# Designing a nanobody against Immunity protein 30

The target is Immunity protein 30 from Pseudomonadota: MNRIDLINQLAAISQSDDIIELTAALIDSLSSSSPGVEMLDPILRFMESHPDWDFGLPGPLVHFVEKFYRRGYEEELLKSVQRRPTAHTAWMLNRIINGEKDAITKAKLIGVMQNASQNPSIDSATLERINHFLSLHQQ

The starting nanobody, numbered sequentially along its chain: QVQLQESGGGLVQAGGSLRLSCAASGSTSSIDILGWYRQAPGKQRELVAVINPLGTNYADSVKGRFTISRDNAKNTVYLQMDSLRPEDTAVYYCNAEGDGPDFEQYWGQGTQVTVSS

Predicted starting complex, target first:
């Protein structure tokens, strides 16, 4: 499966489908082709464009992209959150913040979350989630 | 690393109730997701319920009968099982997923629930 095939298969999923089942099947097919970090951007952009869809808790898409932790995932996630945060992607960022041991890096990541709360395209449910996560860090 | 210990299983008559507990210990500050899975004889392990910062989710087969809850002060997750049926008979496993950096899953040893007709 190449990047164009991935984009087309994601675009074929509708809200009336079983999104979690279809994305699980898609990720199984993708994983069998030894995918690289270049596959993260289309997945993250798909999630950005559907802020009110339920991708799971956290679900197949999130589990797949998180496998690239320390291998390009962080950079792609930050780009996604800066473009347009969602409840899922803000939660994914909070998971990275919670695991960060370096105080300077952690503060920078919290700063990205703070800036995301000011995004002009942000929906109210996403803003509520970001404010909750920020309160846990009390900075 | 995280260690999970289930308790509260046993034998109960159909229509009865049980409350399962799962105590988490070790490096628990990085635990974001807690859940219950079950495995009946000859079947695959299936999700029963999960709790995380975004909410809770239940398998359709237990919705309205089972309730997951969490006590953060005790690092414990609970599964209240009401209106039990013989088909709920299974080994119930506690599961935890960590935050970064490793995003690892942890499993308990399981507790047997047996519902007699």
């Amino acid at each position: 499966m190449n990047r164009i095939d991935l984009i087309n298969q994601l675009a074929a999923i509708s809200q009336s489908d079983d999104i979690i089942e279809l994305t699980a099947a898609l990720i199984d097919s993708l994983s069998s082709s030894s995918p690289g970090v270049e596959m993260l951007d289309p997945i993250l952009r798909f999630m950005e464009s559907h802020p009110d869809w339920d991708f799971g808790l956290p679900g197949p898409l999130v589990h797949f992209v998180e496998k690239f932790y320390r291998r390009g995932y962080e950079e792609e996630l930050l780009k996604s959150v800066q473009r347009r945060p969602t409840a899922h992607t803000a939660w994914m960022l909070n998971r990275i913040i919670n695991g960060e041991k370096d105080a300077i890096t952690k503060a920078k990541l919290i700063g990205v979350m703070q800036n995301a709360s000011q995004n002009p395209s942000i929906d109210s449910a996403t803003l509520e989630r970001i404010n909750h996560f920020l309160s846990l860090h009390q900075q | 690393q995280v260690q999970l210990q289930e308790s509260g299983g046993g034998l109960v008559q159909a229509g009865g109730s049980l409350r399962l507990s799962c105590a988490a210990s070790g490096s628990t500050s990085s635990i974001d997701i807690l859940g219950w899975y079950r495995q009946a004889p000859g079947k695959q392990r299936e999700l029963v319920a999960v709790i995380n910062p975004l909410g809770t989710n239940y398998a359709d087969s237990v919705k309205g009968r089972f309730t997951i809850s969490r006590d953060n002060a005790k690092n414990t997750v609970y599964l209240q099982m009401d209106s039990l049926r013989p088909e709920d008979t299974a080994v119930y496993y506690c599961n935890a997923e960590g935050d970064g950096p490793d995003f690892e899953q942890y499993w308990g040893q399981g507790t047997q629930v047996t519902v007699s007709s």

Every structure and binding change here comes from a model's assessment of the interface, and none has been measured.

## Trial 1: Ile33→Arg/Val50→Glu

The nanobody's Ile33, in CDR1, rests against the target's Pro58 and Trp91, while Val50, in CDR2, touches the target's Leu57. Does Ile33→Arg/Val50→Glu make a better, worse or equivalent binder?

The prediction is a worse one. The model cannot place the variant confidently, so there are no new contacts to inspect. Putting two charges against a hydrophobic patch is probably costly, and the starting design remains the baseline.

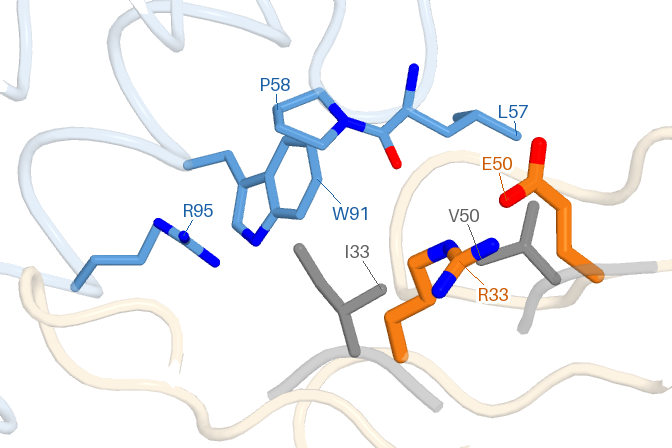
Ile33→Arg/Val50→Glu near the target's Leu57, Pro58, Trp91 and Arg95, with old side chains in gray, new ones in orange and target residues in blue. Only one of the repeated predictions is pictured each time, with dashes for its possible hydrogen bonds; the discussion ignores those that don't recur across predictions.

## Trial 2: Gly100→Thr/Asp102→Glu

In CDR3, Gly100 forms a backbone hydrogen bond with the target's Arg95, and Asp102 has no lasting contact. True or false: Gly100→Thr/Asp102→Glu would favor binding.

True, and by a wide predicted margin. Thr100 keeps the bond and adds packing against the target's Asn98 and Gly99, while the longer Glu102 reaches its Tyr69. The nanobody's Pro101 picks up the target's Glu66 and Tyr73, though Phe103 leaves Glu66. A more extensive CDR3 surface likely explains the gain, and the pair enters the baseline together.

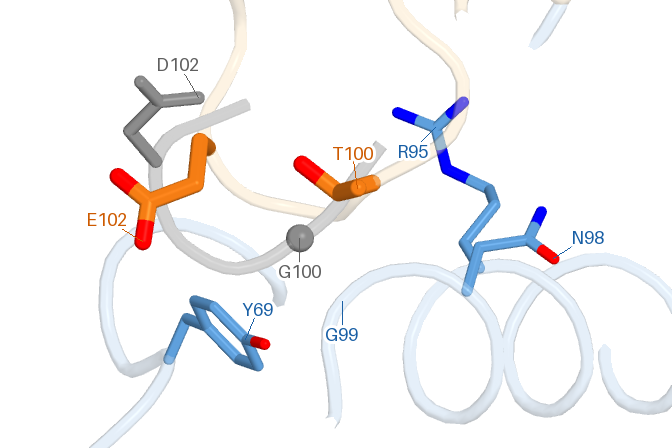
Gly100→Thr/Asp102→Glu beside the target's Tyr69, Arg95, Asn98 and Gly99.

## Trial 3: Pro53→Gly

Pro53, in CDR2, lies against the target's Trp91 and Phe133, and its backbone hydrogen-bonds to Arg129. After Pro53→Gly, does the nanobody bind more or less avidly?

Less avidly, the model predicts. Gly53 holds none of those contacts, and the neighboring Asn52 and Leu54 lose some of their packing. Glycine probably leaves a gap beside the aromatic rings and loosens the loop. Proline stays.

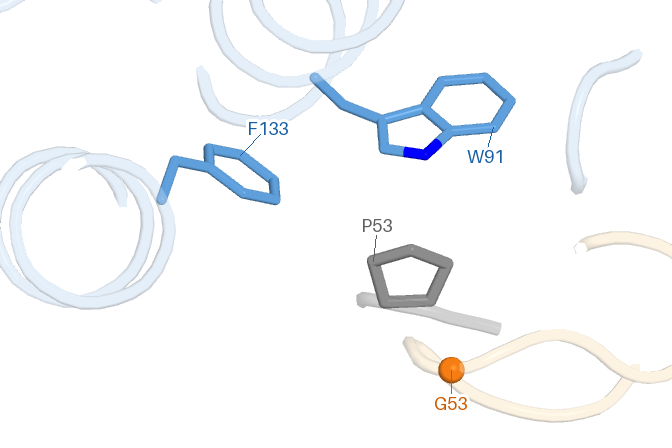
Pro53→Gly next to the target's Trp91 and Phe133.

## Trial 4: Ser30→Leu

Ser30 sits in CDR1 without a stable contact to the target. Is Ser30→Leu likely to gain or lose affinity?

It is predicted to lose affinity and is set aside. Leu30 finds no partner either, and the only new contact is between the nanobody's Asn52 and the target's Leu57. The contacts do not explain the decline.

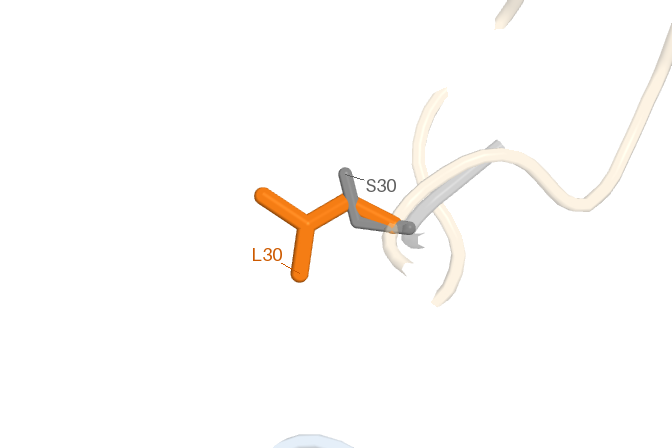
Ser30→Leu, with no target residue close enough to be drawn.

## Trial 5: Glu97→Asn/Pro101→Ile

In CDR3, Glu97 grazes the target's Pro58 and His63, while Pro101 nestles among its Glu66, Tyr69, Tyr73, Arg95 and Ile96. Does Glu97→Asn/Pro101→Ile leave binding unchanged?

No, predicted binding goes down. Asn97 has no steady partner, and Ile101 loses the target's Arg95 and Ile96. The nanobody's Gly98 and Thr100 also give up their backbone bonds to Arg95. Proline may be holding the loop in shape, though the lost charge could matter too. Neither mutation is kept.

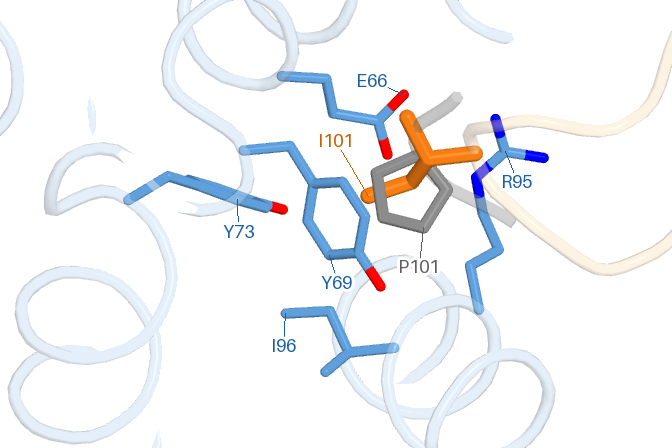
Pro101→Ile among the target's Glu66, Tyr69, Tyr73, Arg95 and Ile96.

## Trial 6: Leu54→Met/Thr100→Gln/Glu102→Ile

CDR2's Leu54 touches the target's Ala87, His88, Trp91 and Arg129. Thr100 meets the target's Arg95, Asn98 and Gly99, and Glu102 leans on its Tyr69. Is Leu54→Met/Thr100→Gln/Glu102→Ile better, worse or equivalent?

Worse, by the model's estimate, so the baseline stands. Met54 trades the target's Arg129 for its Leu57, while Gln100 and Ile102 keep the old partners. The nanobody's Pro53 slips off Trp91 and Pro101 off Tyr73, suggesting a poorer fit that cannot be pinned on one mutation.

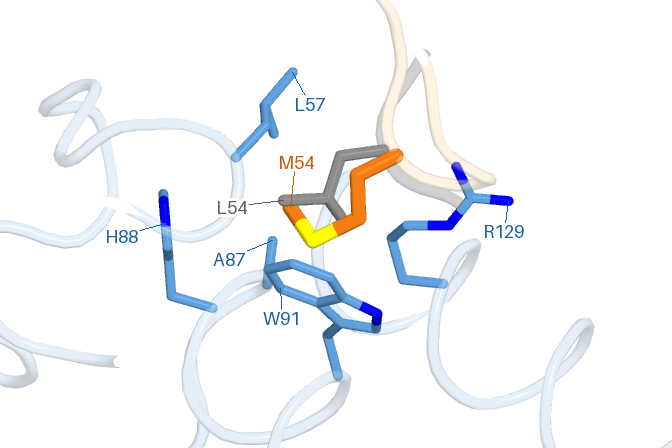
Leu54→Met near the target's Leu57, Ala87, His88, Trp91 and Arg129.

## Trial 7: Ile33→Arg/Leu54→Gln/Asp99→Phe

Ile33 and Leu54 both touch the target's Trp91, with Leu54 also covering Ala87, His88 and Arg129. CDR3's Asp99 rests on the target's Asn98 and bonds to it through the backbone. True or false: Ile33→Arg/Leu54→Gln/Asp99→Phe would favor binding.

False; it is expected to weaken binding. Arg33 hydrogen-bonds to the backbone of the target's Leu57, Gln54 bonds to Arg129, and Phe99 retains Asn98. But Trp91 loses its contacts with nanobody positions 32, 33, 52, 53 and 54. The new polar bonds apparently cannot pay for uncovering that ring, and the variant is dropped.

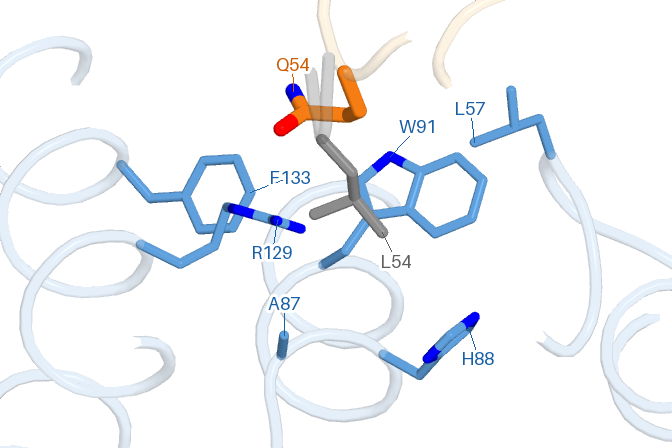
Leu54→Gln near the target's Ala87, His88, Trp91 and Arg129.

## Trial 8: Asp32→Leu

CDR1's Asp32 forms a hydrogen bond with the target's Trp91 and a salt bridge with its Arg95. After Asp32→Leu, is binding more or less avid?

More avid, according to the prediction, and this becomes the baseline. Leu32 makes no lasting contact, but the nanobody's Asp99 takes over both interactions and packs against Trp91 too. A few contacts elsewhere disappear, including the backbone bond from the nanobody's Gly98 to Arg95. The two aspartates may have been competing for a site that Asp99 fills better.

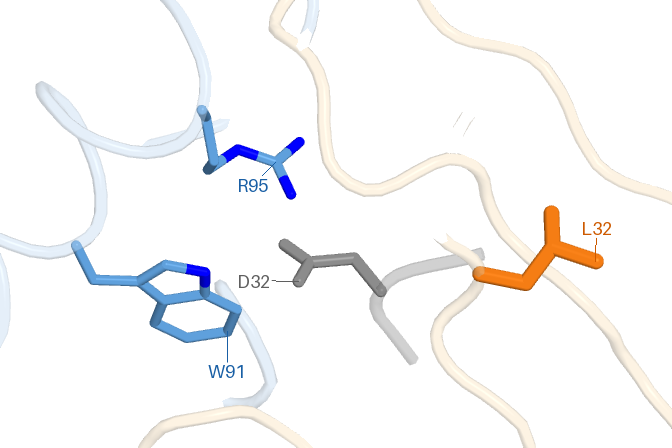
Asp32→Leu beside the target's Trp91 and Arg95.

## Trial 9: Pro53→Val/Glu97→Asn

Pro53 still meets the target's Trp91, Phe133 and Arg129, and Glu97 now forms a salt bridge with its Arg95. Should Pro53→Val/Glu97→Asn gain or lose affinity?

The model expects a loss. Val53 keeps Phe133 and the backbone bond to Arg129 but leaves Trp91, as do the nanobody's Ile33 and Asn52. Neutral Asn97 cannot make the salt bridge. Either loss could be responsible, and the baseline is retained.

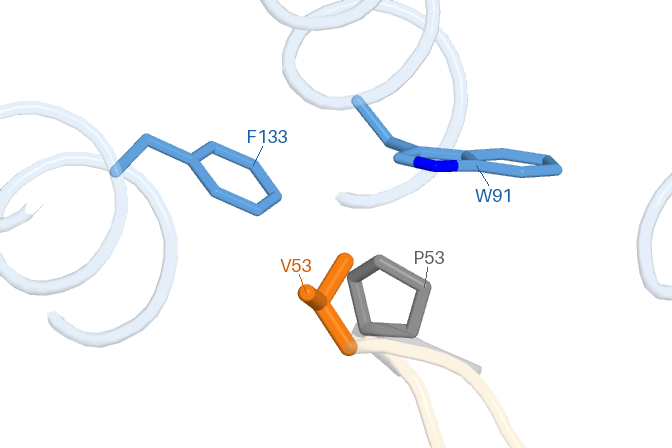
Pro53→Val next to the target's Trp91 and Phe133.

## Trial 10: Asn57→Arg/Phe103→Thr

The nanobody's Asn57, in CDR2, touches the target's Leu57, while Phe103, in CDR3, currently has no stable partner. Does Asn57→Arg/Phe103→Thr leave binding unchanged?

Yes, predicted binding is about the same. Arg57 keeps the target's Leu57, reaches its Ile20 and forms a salt bridge with its Asp54. Thr103 hydrogen-bonds to Arg95. Why these additions bring no net gain is unclear, and the baseline does not change.

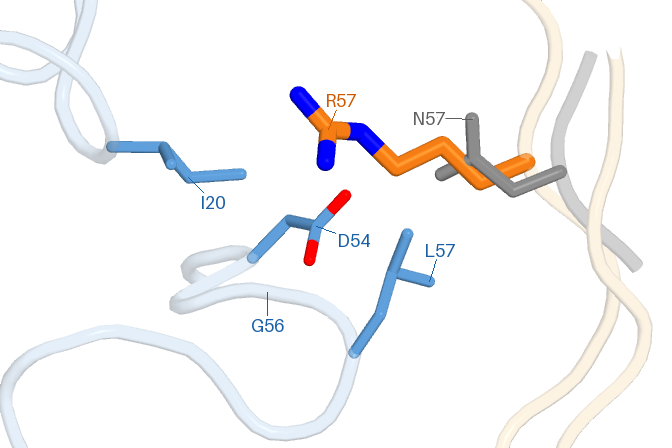
Asn57→Arg near the target's Ile20, Asp54, Gly56 and Leu57.

## Trial 11: Asn52→Met/Glu97→Trp/Asp99→Phe

CDR2's Asn52 lies against the target's Trp91. Glu97 and Asp99 both pair with the target's Arg95, and Asp99 also bonds to its Trp91 and Asn98. Does Asn52→Met/Glu97→Trp/Asp99→Phe give a better, worse or equivalent binder?

A far worse one is predicted, with no reliable binding pose. Replacing both acidic partners of Arg95 with bulky rings plausibly removes charge pairing and crowds the site, although Met52 may contribute. All three mutations are discarded.

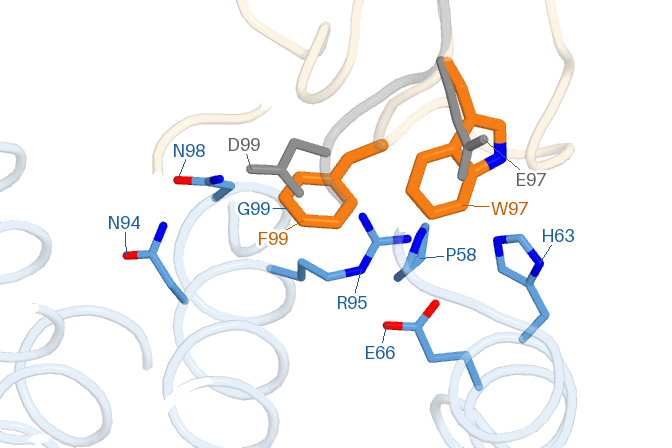
Asp99→Phe/Glu97→Trp laid onto the earlier design's pose, near the target's His63, Glu66, Arg95 and Asn98.

## Trial 12: Pro53→Gly

With Leu32 now in the baseline, Pro53 still touches the target's Trp91 and Phe133 and bonds to its Arg129. True or false: in this setting, Pro53→Gly would favor binding.

False; the model again predicts weaker binding. Gly53 loses all three partners. The nanobody's Asn57 gains a hydrogen bond to the target's Asp54, and Phe103 reaches the target's His63, but these evidently do not compensate. Position 53 seems to need a side chain, and glycine is rejected.

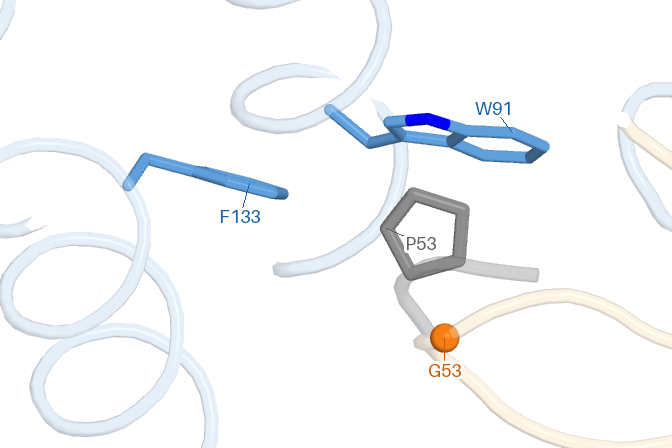
Pro53→Gly in the Leu32 background, beside the target's Trp91 and Phe133.

## Trial 13: Pro53→Ser/Asn57→Arg/Gly98→Thr

Pro53 sits against the target's Trp91, Phe133 and Arg129, Asn57 touches its Leu57, and CDR3's Gly98 only brushes its Arg95. After Pro53→Ser/Asn57→Arg/Gly98→Thr, does the nanobody bind more or less avidly?

More avidly, the model suggests, and all three join the baseline. Ser53 preserves proline's contacts and adds a hydrogen bond to Trp91. Arg57 keeps the target's Leu57 and pairs with its Asp54, Thr98 stays marginal, and Phe103 meets the target's His63. Adding polar bonds without sacrificing packing may be the advantage, but no single mutation can take the credit.

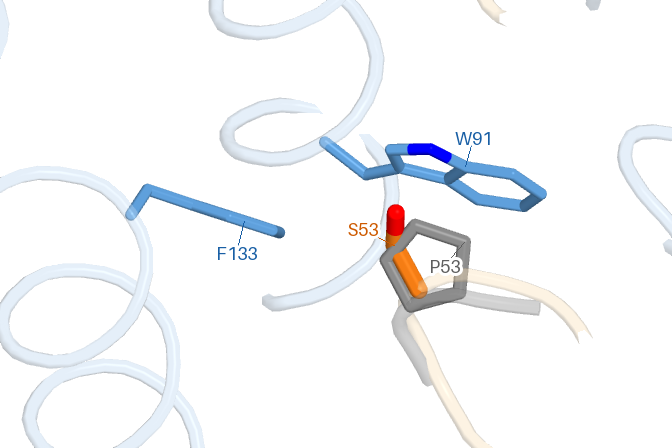
Pro53→Ser beside the target's Trp91 and Phe133.

## Trial 14: Thr100→Gln

Thr100 makes a backbone hydrogen bond to the target's Arg95 and fits against its Asn98 and Gly99. Is Thr100→Gln likely to gain or lose affinity?

A loss is predicted. Gln100 retains only the target's Gly99, and the adjacent Pro101 loses the target's Glu66. Compact, branched threonine may seat the loop better than long, flexible glutamine, which was also part of the weaker design in trial 6. Threonine stays.

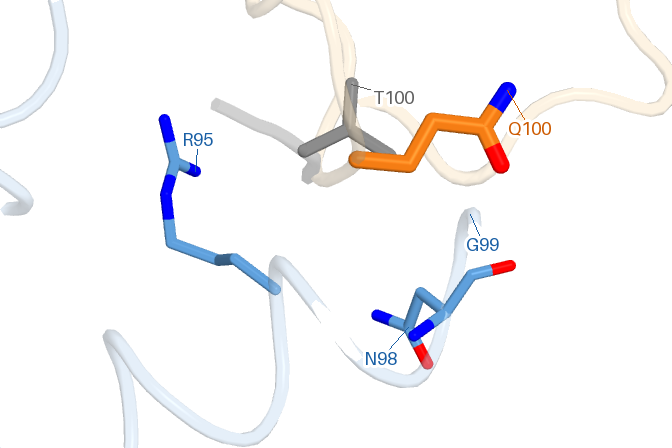
Thr100→Gln near the target's Arg95, Asn98 and Gly99.

## Trial 15: Glu97→Leu/Pro101→Asp

Glu97 now lightly touches the target's Pro58, His63 and Arg95, while Pro101 packs among its Glu66, Tyr69, Arg95 and Ile96. Does Glu97→Leu/Pro101→Asp leave binding unchanged?

No, predicted binding falls sharply, and the model finds no trustworthy pose. Asp101 would put a negative charge beside the target's Glu66, while Leu97 would remove one near its Arg95. Both could hurt, and neither is carried forward.

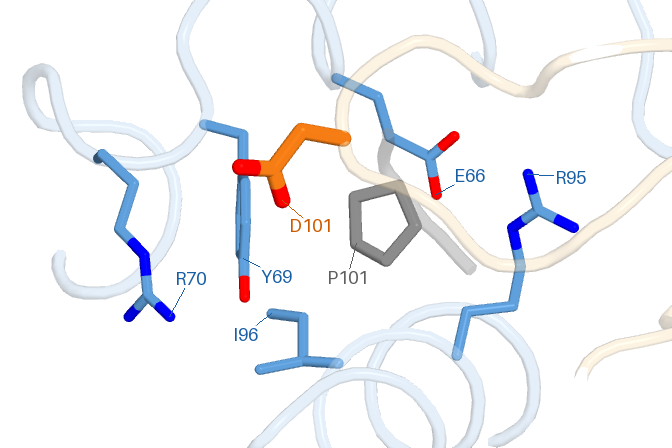
Pro101→Asp laid onto the earlier design's pose, among the target's Glu66, Tyr69, Arg70, Arg95 and Ile96.

## Trial 16: Glu97→Arg

This trial changes only Glu97, with its glancing contacts to the target's Pro58, His63 and Arg95. Is Glu97→Arg better, worse or equivalent?

Far worse in the prediction, so glutamate remains. Arg97 finds no stable partner, and the nanobody's Ser53 loses its packing on the target's Trp91. Repulsion from Arg95 is a likely cause. Every variant replacing Glu97 has fared worse, which suggests its negative charge matters even when direct contact is light.

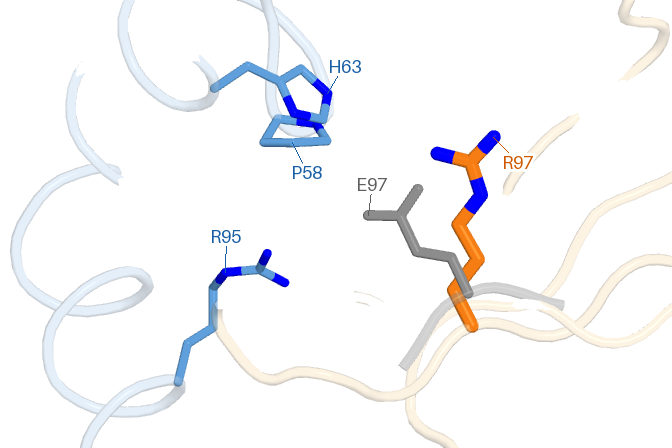
Glu97→Arg near the target's Pro58, His63 and Arg95.

## Trial 17: Asn52→Ile/Ser53→Phe/Asp99→Thr

Asn52, Ser53 and Asp99 all touch the target's Trp91, the last two with hydrogen bonds. Ser53 also meets the target's Phe133 and Arg129, and Asp99 its Arg95 and Asn98. True or false: Asn52→Ile/Ser53→Phe/Asp99→Thr would favor binding.

False; predicted binding is much weaker. Ile52 shifts to the target's Leu57, Phe53 keeps Trp91 and Arg129 but loses Phe133, and Thr99 retains only the backbone bond to Asn98. The nanobody's Leu54 also leaves the target's Ala87 and His88. Losing both hydrogen bonds to Trp91 and the salt bridge to Arg95 probably outweighs any added hydrophobic surface. The baseline holds.

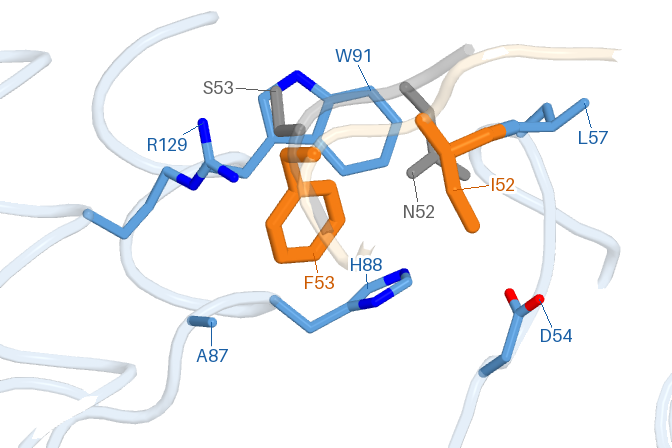
Ser53→Phe/Asn52→Ile with the old binder laid onto the new pose, near the target's Leu57, Ala87, His88, Trp91 and Arg129.

## What this target wants from a binder

The best design comes from trial 13 and carries Asp32→Leu/Pro53→Ser/Asn57→Arg/Gly98→Thr/Gly100→Thr/Asp102→Glu. Its modelled interface is confident, and it is predicted to bind far better than the starting nanobody.

Its sequence is: QVQLQESGGGLVQAGGSLRLSCAASGSTSSILILGWYRQAPGKQRELVAVINSLGTRYADSVKGRFTISRDNAKNTVYLQMDSLRPEDTAVYYCNAETDTPEFEQYWGQGTQVTVSS

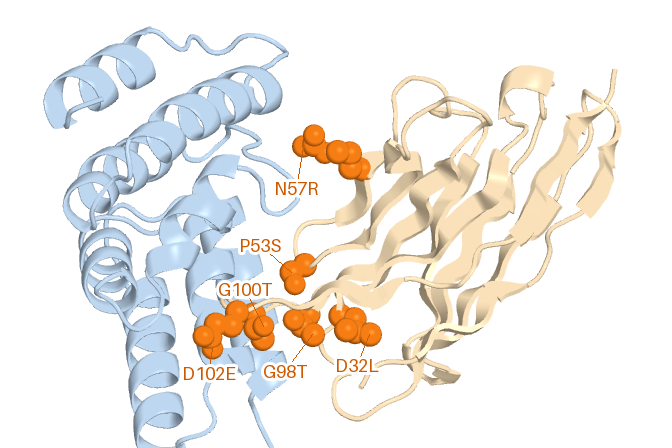
The final complex, with the target in pale blue, the nanobody in pale orange and side chains that differ from the start as orange spheres.

The predictions favor keeping the target's Trp91 well covered. The nanobody's Ile33, Asn52 and Leu54 pack around it, while Ser53 and Asp99 add hydrogen bonds. Position 53 does best with a compact side chain that touches both Trp91 and Phe133. Nearby, the target's Leu57 is met by the nanobody's hydrophobic Leu47 and Val50 and by Arg57, which also pairs with the target's Asp54.

Around the target's Arg95, the predictions favor acidic residues at nanobody positions 97 and 99, with leucine preferred to a further aspartate at 32. The rest of CDR3 supplies a close fit: compact Thr100 against the target's Asn98 and Gly99, Pro101 among its Glu66, Tyr69, Arg95 and Ile96, and the longer Glu102 on Tyr69.

The clearest things to avoid, each tested alone, are arginine at nanobody position 97, glycine at 53, glutamine at 100 and leucine at 30. Combined mutations also argue, less directly, against charges at 33 and 50, replacing Pro101, and trading the acidic partners of the target's Arg95 for bulky hydrophobic groups.